Redesigning a minibinder against a hydrogen dehydrogenase

The target was the hydrogen dehydrogenase (NADP(+)) from Erysipelotrichaceae, or possibly one domain of it.

Target sequence: MRDGESDYRVIVGMATCGIAAGARPVLNALVNEAAQGGYSCIIAQTGCIGMCTLEPIVEVFDKDGAKTTYVLVTAEKAIEIMREHVANGKIVEKYTIGTVKKQGDIKWKDYMH

Starting minibinder sequence: PLPPGMRIIKEENGNLYLEVRDKLVEIRFDYEEGSYILEVFYIRLNRTVYVEFYSAYDMWDFLEYLANQ

Modelled complex:
């Protein structure tokens, strides 16, 4: 059912510890912001994306199918992602997995289980 | 028992229809995906948001959150 009438798809991923990492507040914030802002998107919660130490993970798929992966997402960051990326098409680079890894906040070897 | 702010409107063909505060929620189960599909209509905003859950626990937790909004 992921194909909707919206331009964007926003997926909140949970690994084995996703709920403990705060994925529910992130999902709730995404849905509330979609309603308040009138965004054309589908929001989904899925079980596992395979990177437990990076949760909460939010994947945004744009209208062309391009995927952007955000990591260590909080409810506040989720709202920012909705407003910048989903509403305005502007990737929030500072929260992307590539930026977080490059800044040394998370060692890449710690992701590989 | 349902949390405050939530009531069942009807159940039809396996779909559950709820009133949750000022929102109308249709819950459908997709047997191919094994997921619950929620259509959340925000009455005062006249807007619909679609949300998908693969866990009944996560779905009901979200509905409880919605009932407290």
């Amino acid at each position: 059912m992921r194909d909707g009438e919206s331009d964007y798809r926003v997926i909140v991923g949970m690994a084995t510890c996703g709920i403990a990492a705060g994925a529910r507040p992130v999902l709730n914030a995404l849905v509330n912001e979609a309603a308040q802002g009138g965004y054309s998107c589908i929001i989904a919660q899925t079980g596992c994306i395979g990177m437990c130490t990076l949760e909460p993970i939010v994947e945004v798929f744009d209208k062309d199918g391009a995927k952007t992966t955000y990591v260590l997402v909080t409810a506040e960051k989720a709202i920012e992602i909705m407003r910048e990326h989903v509403a305005n098409g502007k990737i929030v680079e500072k929260y992307t997995i590539g930026t977080v890894k490059k800044q040394g906040d998370i060692k890449w070897k710690d992701y590989m289980h | 028992p349902l949390p405050p702010g939530m009531r069942i409107i009807k159940e039809e063909n396996g779909n559950l229809y709820l009133e949750v505060r000022d929102k109308l929620v249709e819950i459908r189960f997709d047997y191919e995906e094994g997921s619950y599909i929620l259509e959340v209509f925000y009455i005062r905003l006249n807007r619909t948001v679609y949300v998908e859950f693969y866990s009944a626990y996560d779905m009901w937790d979200f509905l409880e959150y919605l009932a407290n909004q």

All structures and binding outcomes described here were predicted by computer, not measured.

Round 1 made two swaps in the binder, p.Tyr42Arg and p.Phe53Asp. Tyr42, on strand 4, had rested against the target's Ala35, and Phe53, on strand 5, against the target's Leu27 and Gln45. Predicted binding was greatly reduced, and the starting design remained the running best. No reliable bound structure emerged. Putting charges against largely nonpolar surfaces was probably costly, though either swap could have been responsible.

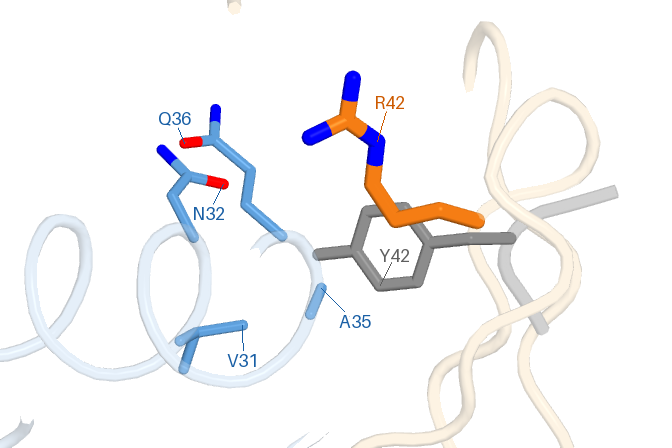
The p.Tyr42Arg swap, with the old side chain in gray, the new one in orange, and target residues Val31, Asn32, Ala35 and Gln36 in blue. Here and below, any dashes link polar atoms that lie close in one sampled model; the discussion ignores those that don't recur across predictions.

Round 2 combined p.Glu26Arg and p.Glu52Gln. Glu26, on strand 3, had no lasting contact with the target. Glu52, on strand 5, had paired its backbone with those of the target's Ile43 and Gln45 and touched Ala44 between them. The variant outperformed the start in silico and became the running best. Gln52 kept those contacts and hydrogen-bonded to the target's Arg9, as did the binder's Tyr54, while the binder's Tyr65 gained a hydrogen bond to the target's Asn32. These bonds may explain the gain, although Arg26, still off the interface, could have helped indirectly.

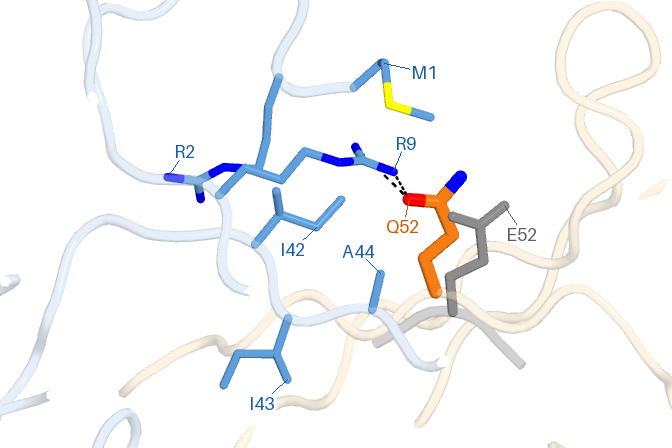
The p.Glu52Gln swap with target residues including Arg9, Ile42, Ile43 and Ala44.

Round 3 tried p.Val49Ile and p.Asp61Lys. Val49, on strand 5, had sat against the target's Ala34 and Ala35, and Asp61, on the binder's helix, had formed a salt bridge with the target's Arg24. Predicted binding was essentially unchanged, so neither swap was kept. Ile49 covered the same alanines, and Lys61 still touched Arg24. The salt bridge and the binder's Tyr65 hydrogen bond disappeared, suggesting that neither was essential.

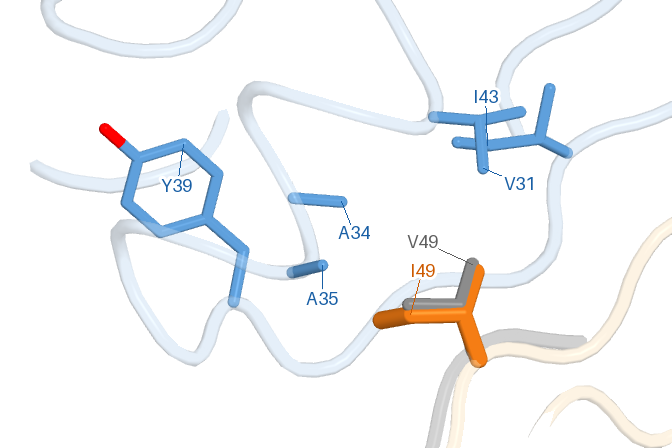
The p.Val49Ile swap with target residues including Val31, Ala34 and Ala35.

Round 4 altered the helix with p.Asp58His and p.Tyr65Phe. On the target, Asp58 had made a salt bridge to Arg24 and a hydrogen bond to Gln45, while Tyr65 had touched Asn28 and hydrogen-bonded to Asn32. The pair was predicted to be roughly neutral and was set aside. His58 still lay against Gln45 and Phe65 against Asn28, without the polar bonds, so simple packing may have supplied much of what these positions offered.

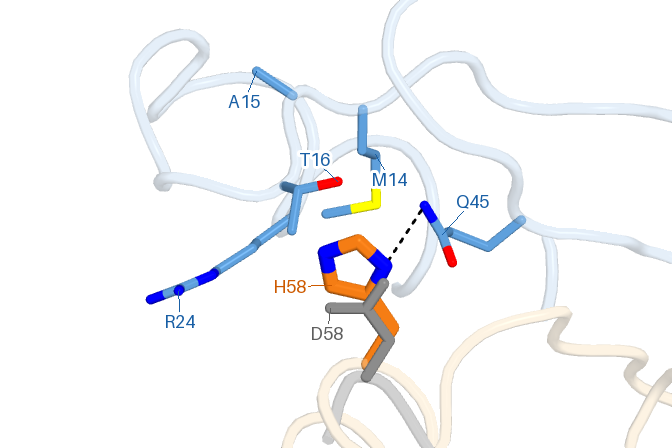
The p.Asp58His swap with target residues including Met14, Arg24 and Gln45.

Round 5 brought p.Val49Ser and p.Phe62Val. Val49 had covered the target's Ala34 and Ala35, and Phe62, on the binder's helix, had met the target's Val31. The combination was computed to be strongly unfavorable and was dropped. The binder could not be placed with confidence, perhaps because shrinking both side chains left too little nonpolar surface facing the target's helix.

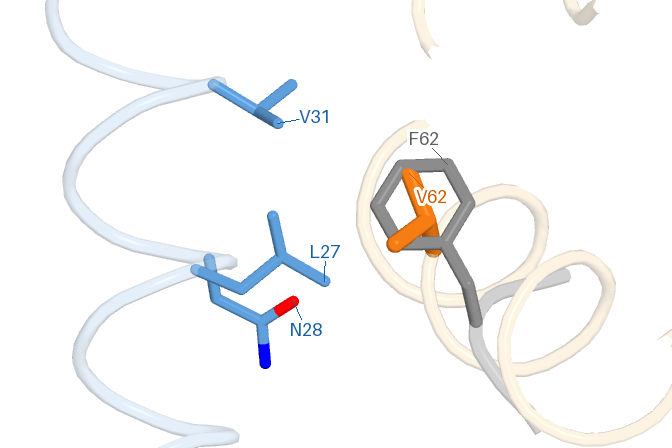
The p.Phe62Val swap with target residues Leu27, Asn28 and Val31.

Round 6 paired p.Tyr42Lys with p.Val51Trp. Tyr42 had touched the target's Ala35, and Val51, on strand 5, the target's Val31. This variant underperformed the running best by a wide margin in silico. There was no dependable complex to inspect. Tryptophan may have been too bulky for the middle of the interface, or a charge at position 42 may have been unwelcome, as suspected in round 1.

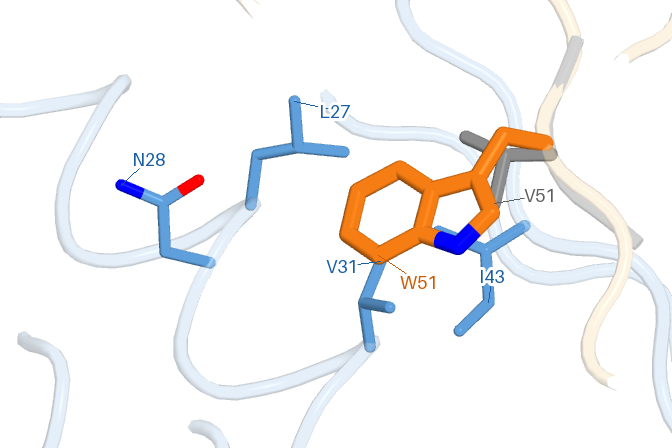
The p.Val51Trp variant laid onto the earlier design's pose, with target residues Leu27, Asn28, Val31 and Ile43.

Round 7 introduced p.Leu45Tyr and p.Arg47Leu. Leu45, in a loop, had leaned on the target's Ala35 and Gln36. Arg47, on strand 5, had hydrogen-bonded to their backbone and touched the target's Gly38. The swaps were predicted to be highly deleterious and were discarded. No convincing binding arrangement remained. Arginine suits the exposed carbonyls at the end of a helix, which leucine's side chain cannot bond to, but the larger tyrosine could also have interfered.

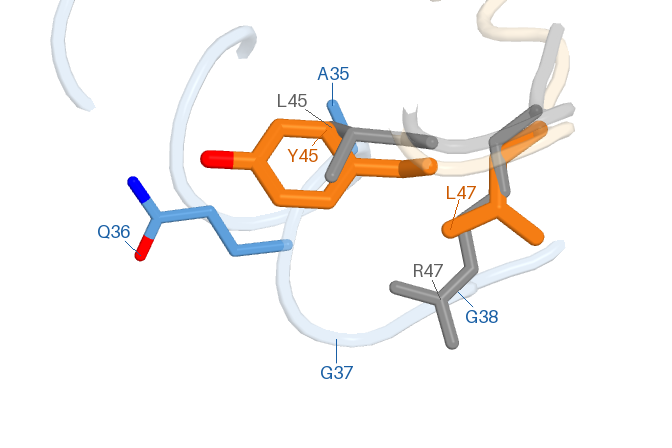
The p.Arg47Leu and p.Leu45Tyr swaps with target residues Ala35, Gln36, Gly37 and Gly38.

Round 8 tested p.Arg47Pro and p.Gln52Met. Arg47 had bonded to the end of the target's helix, and Gln52 to the target's Arg9. Predicted binding was reduced, and the running best stood. Pro47 touched the target's Ala35 and Gly38 without hydrogen bonds. Met52 preserved the backbone pairing, but neither it nor the binder's Tyr54 bonded to Arg9. Together, these polar losses plausibly accounted for the decline.

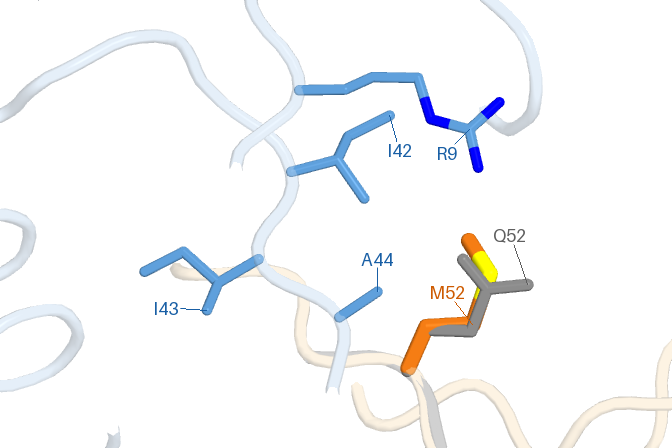
The p.Gln52Met swap with target residues Arg9, Ile42, Ile43 and Ala44.

Round 9 made p.Val49Glu and p.Gln52Leu. Val49 had faced the target's Ala34 and Ala35, while Gln52 had run along the target's strand and reached its Arg9. The result was computed to be very unfavorable and was not kept. The contacts could not be reliably modelled. A carboxylate pressed against alanines was a likely problem, although the leucine's effect could not be separated out.

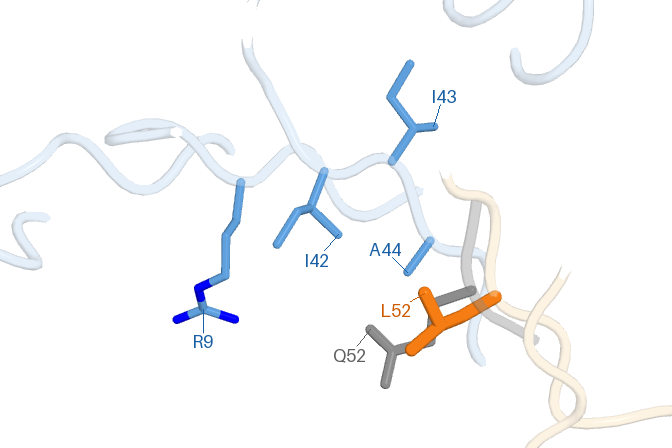
The p.Gln52Leu swap with target residues Arg9, Ile42, Ile43 and Ala44.

Round 10 combined p.Tyr50Asp and p.Phe62Ile. Tyr50, on strand 5, had touched the target's Arg2 and Ile42 and paired with its Ile43 backbone, while Phe62 had met its Val31. Predicted binding was about the same, leaving the running best in place. Asp50 only grazed Ile43, and Ile62 shifted to the target's Met14, Arg24 and Leu27. In the binder, Tyr54 lost contacts and Asp58 its salt bridge, but Tyr42 gained the target's Val31 and Asn32. Gains and losses apparently balanced.

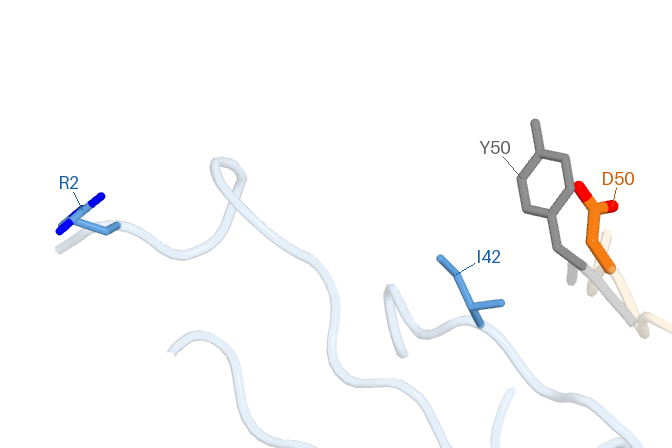
The p.Tyr50Asp swap with target residues Arg2 and Ile42.

Round 11 changed the helix through p.Phe62Leu and p.Tyr65Trp. Phe62 had contacted the target's Val31, and Tyr65 the target's Asn28 and Asn32. The pair was predicted to be beneficial and joined the running best. Leu62 kept Val31, and Trp65 kept Asn28 without the bond to Asn32. The binder's Val51 now reached the target's Ile43, and the binder's Tyr54 traded its bond to the target's Arg9 for a backbone hydrogen bond to the target's Gln45. The reshaped helix face may have let strand 5 settle more snugly.

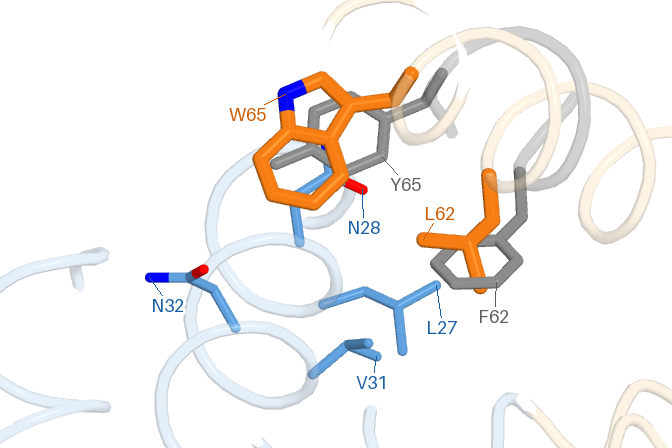
The p.Phe62Leu and p.Tyr65Trp swaps with target residues Leu27, Asn28, Val31 and Asn32.

Round 12 tried p.Gln52Met and p.Phe53Pro. Gln52 had bonded to the target's Arg9, and Phe53 had lain against the target's Leu27 and Gln45. The swaps were predicted to be about neutral and were not adopted. Pro53 made scant contact, and several neighboring interactions lapsed. However, Met52 kept the backbone pairing and added the target's Ile42, while the binder's Glu33 formed a salt bridge with Arg9, which may have compensated.

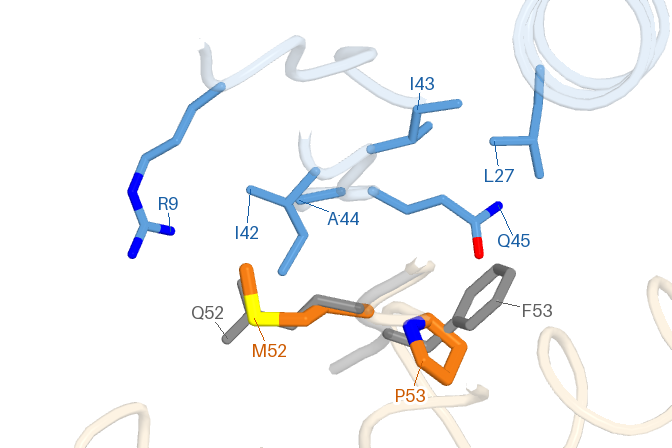
The p.Gln52Met and p.Phe53Pro swaps with target residues including Arg9, Leu27, Ile42 and Gln45.

Round 13 paired p.Arg28Pro with p.Phe53Tyr. The binder's Arg28, on strand 3, had no persistent target contact, whereas Phe53 had touched the target's Leu27 and Gln45. Predicted binding was sharply reduced, and both were rejected. Pro28 stayed off the interface, Tyr53 only brushed Gln45, and the binder's Tyr54 and Asp58 lost their hydrogen bonds to that residue. Since losing the ring had been tolerated in round 12, a poorly accommodated hydroxyl or a proline-distorted sheet seemed likelier than lost packing alone.

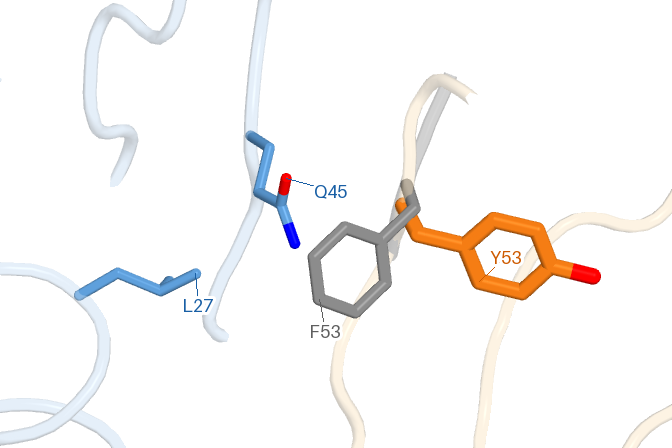
The p.Phe53Tyr swap with target residues Leu27 and Gln45.

Round 14 introduced p.Val49Arg and p.Trp65Asn. Val49 had sat on the target's Ala34 and Ala35, and Trp65 on the target's Asn28. In silico, the variant fell far below the running best. It yielded no trustworthy complex. Serine, glutamate and arginine at position 49 had now all accompanied large losses, suggesting a need for a nonpolar residue, though each had come with a second swap.

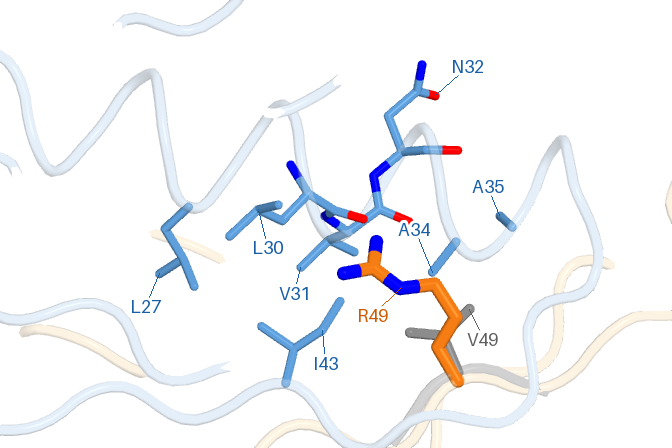
The p.Val49Arg variant laid onto the earlier design's pose, with target residues including Val31, Ala34 and Ala35.

Round 15 made p.Ile37Met and p.Asp61Glu. Ile37, on strand 4, had not consistently reached the target, and Asp61 had formed a salt bridge with the target's Arg24. Predicted binding was improved, and both swaps were carried forward. Met37 made no stable contact either, and Glu61 touched Arg24 without the salt bridge. The contacts did not explain this gain.

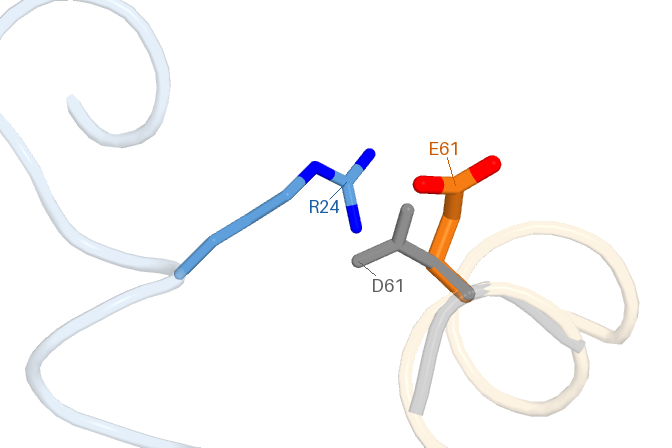
The p.Asp61Glu swap with target residue Arg24.

Round 16 tested p.Ser55Ala and p.Asp58Pro. Ser55, in the loop before the helix, had made a backbone hydrogen bond to the target's Gln45, and Asp58 had engaged the target's Met14, Arg24 and Gln45. The pair was predicted to be strongly deleterious and was dropped. Neither new residue held on to the target, and the binder's Val51, Tyr54 and Glu61 lost contacts, though others appeared. Histidine at 58 had been tolerated, so proline may have disturbed the start of the helix and shifted the binder.

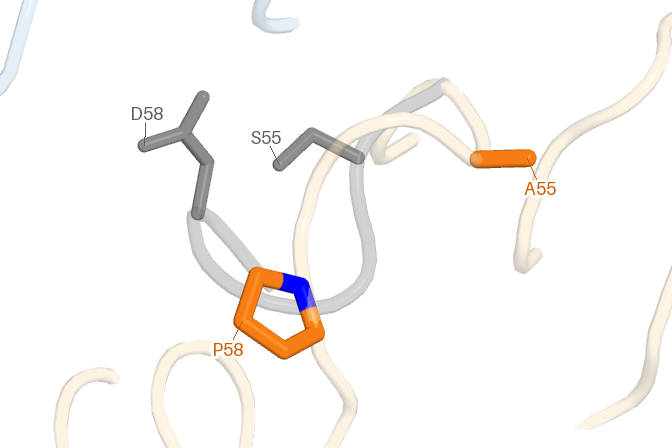
The p.Asp58Pro and p.Ser55Ala swaps, with the old binder laid onto the new pose and no target residue close enough to be drawn.

Round 17 restored two starting residues with p.Gln52Glu and p.Leu62Phe. Gln52 had hydrogen-bonded to the target's Arg9, and Leu62 had touched the target's Val31. The variant underperformed the running best in silico. Phe62 still met Val31, and the binder's Glu52 and Glu61 formed salt bridges with the target's Arg9 and Arg24, respectively. However, the contacts that the binder's Val51 and Tyr54 had gained in round 11 vanished. Close fit along the strand seemed to matter more than added charge pairs.

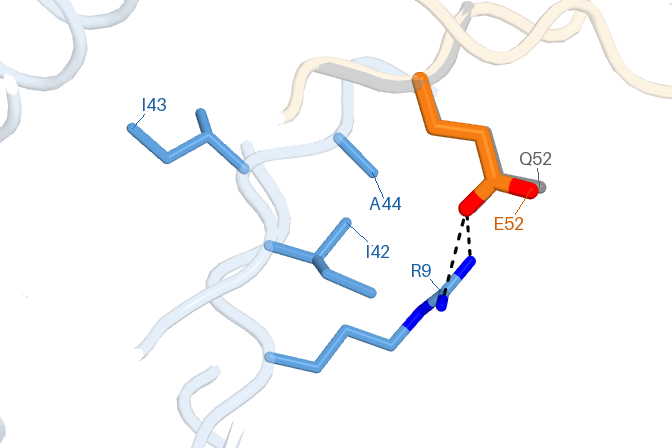
The p.Gln52Glu swap with target residues Arg9, Ile42, Ile43 and Ala44.

Round 18 combined p.Leu45Pro and p.Tyr57His. Leu45 had rested on the target's Ala35, while Tyr57, on the helix, had only skimmed the target's Arg24. The change was computed to be highly unfavorable and was discarded. The binder's placement became uncertain. Proline may have strained the loop, but an effect of the histidine could not be excluded.

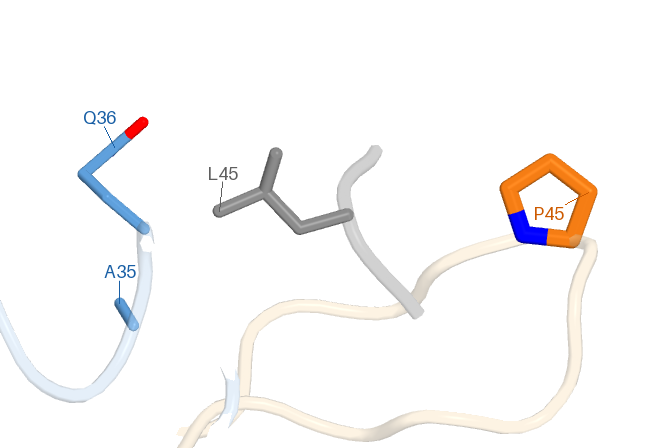
The p.Leu45Pro variant laid onto the earlier design's pose, with target residues Ala35 and Gln36.

Round 19 brought p.Met37Tyr and p.Tyr54Phe. Met37 had lacked a regular target partner. Tyr54, in a loop, had made a backbone hydrogen bond to the target's Gln45 and touched its Thr46. The swaps were predicted to be beneficial and gave a new running best. Phe54 retained those contacts, while Tyr37 hydrogen-bonded to the backbone of the target's Met1 and lay against its Met1 and Ile42. The binder's Val51 lost the target's Val31, but the wider interface may have outweighed that.

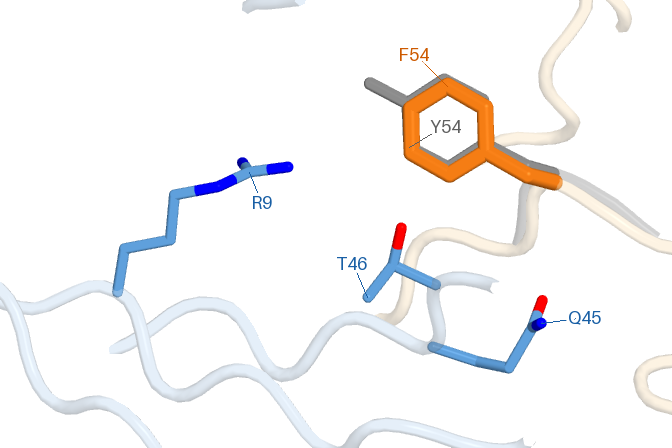
The p.Tyr54Phe swap with target residues Arg9, Gln45 and Thr46.

That design was the overall best and far outperformed the start in silico, with a confidently predicted interface. It carried p.Glu26Arg, p.Ile37Tyr, p.Glu52Gln, p.Tyr54Phe, p.Asp61Glu, p.Phe62Leu and p.Tyr65Trp.

Final sequence: PLPPGMRIIKEENGNLYLEVRDKLVRIRFDYEEGSYYLEVFYIRLNRTVYVQFFSAYDMWELLEWLANQ

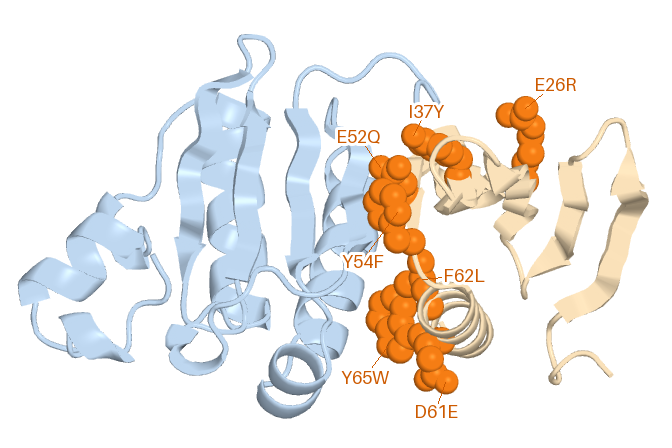
The whole final complex, with the target in pale blue, the binder in pale orange and side chains that differ from the start as orange spheres.

Because swaps came in pairs, preferences at single positions remained inferences. The predictions favored a binder whose strand 5 paired with the target's Ile43 to Gln45 through positions 50 and 52, extended by backbone hydrogen bonds from 54 and 55. The best design flanked this pairing with glutamine at 52, reaching the target's Arg9, and tyrosine at 37, reaching the target's Met1 and Ile42.

Against the target's helix, the predictions favored a mostly nonpolar binder face: valine or isoleucine at 49, valine at 51, leucine at 45 and 62, and aromatic rings at 42 and 65. Phenylalanine suited 53 without being indispensable, and arginine at 47 supplied hydrogen bonds to the helix's end. Salt bridges from 58 and 61 to the target's Arg24 each appeared optional. The predictions disfavored variants with polar or charged residues at 49, positive charge at 42, great bulk at 51, aspartate or tyrosine at 53, replacement of Leu45 or Arg47, or proline at 28 or 58.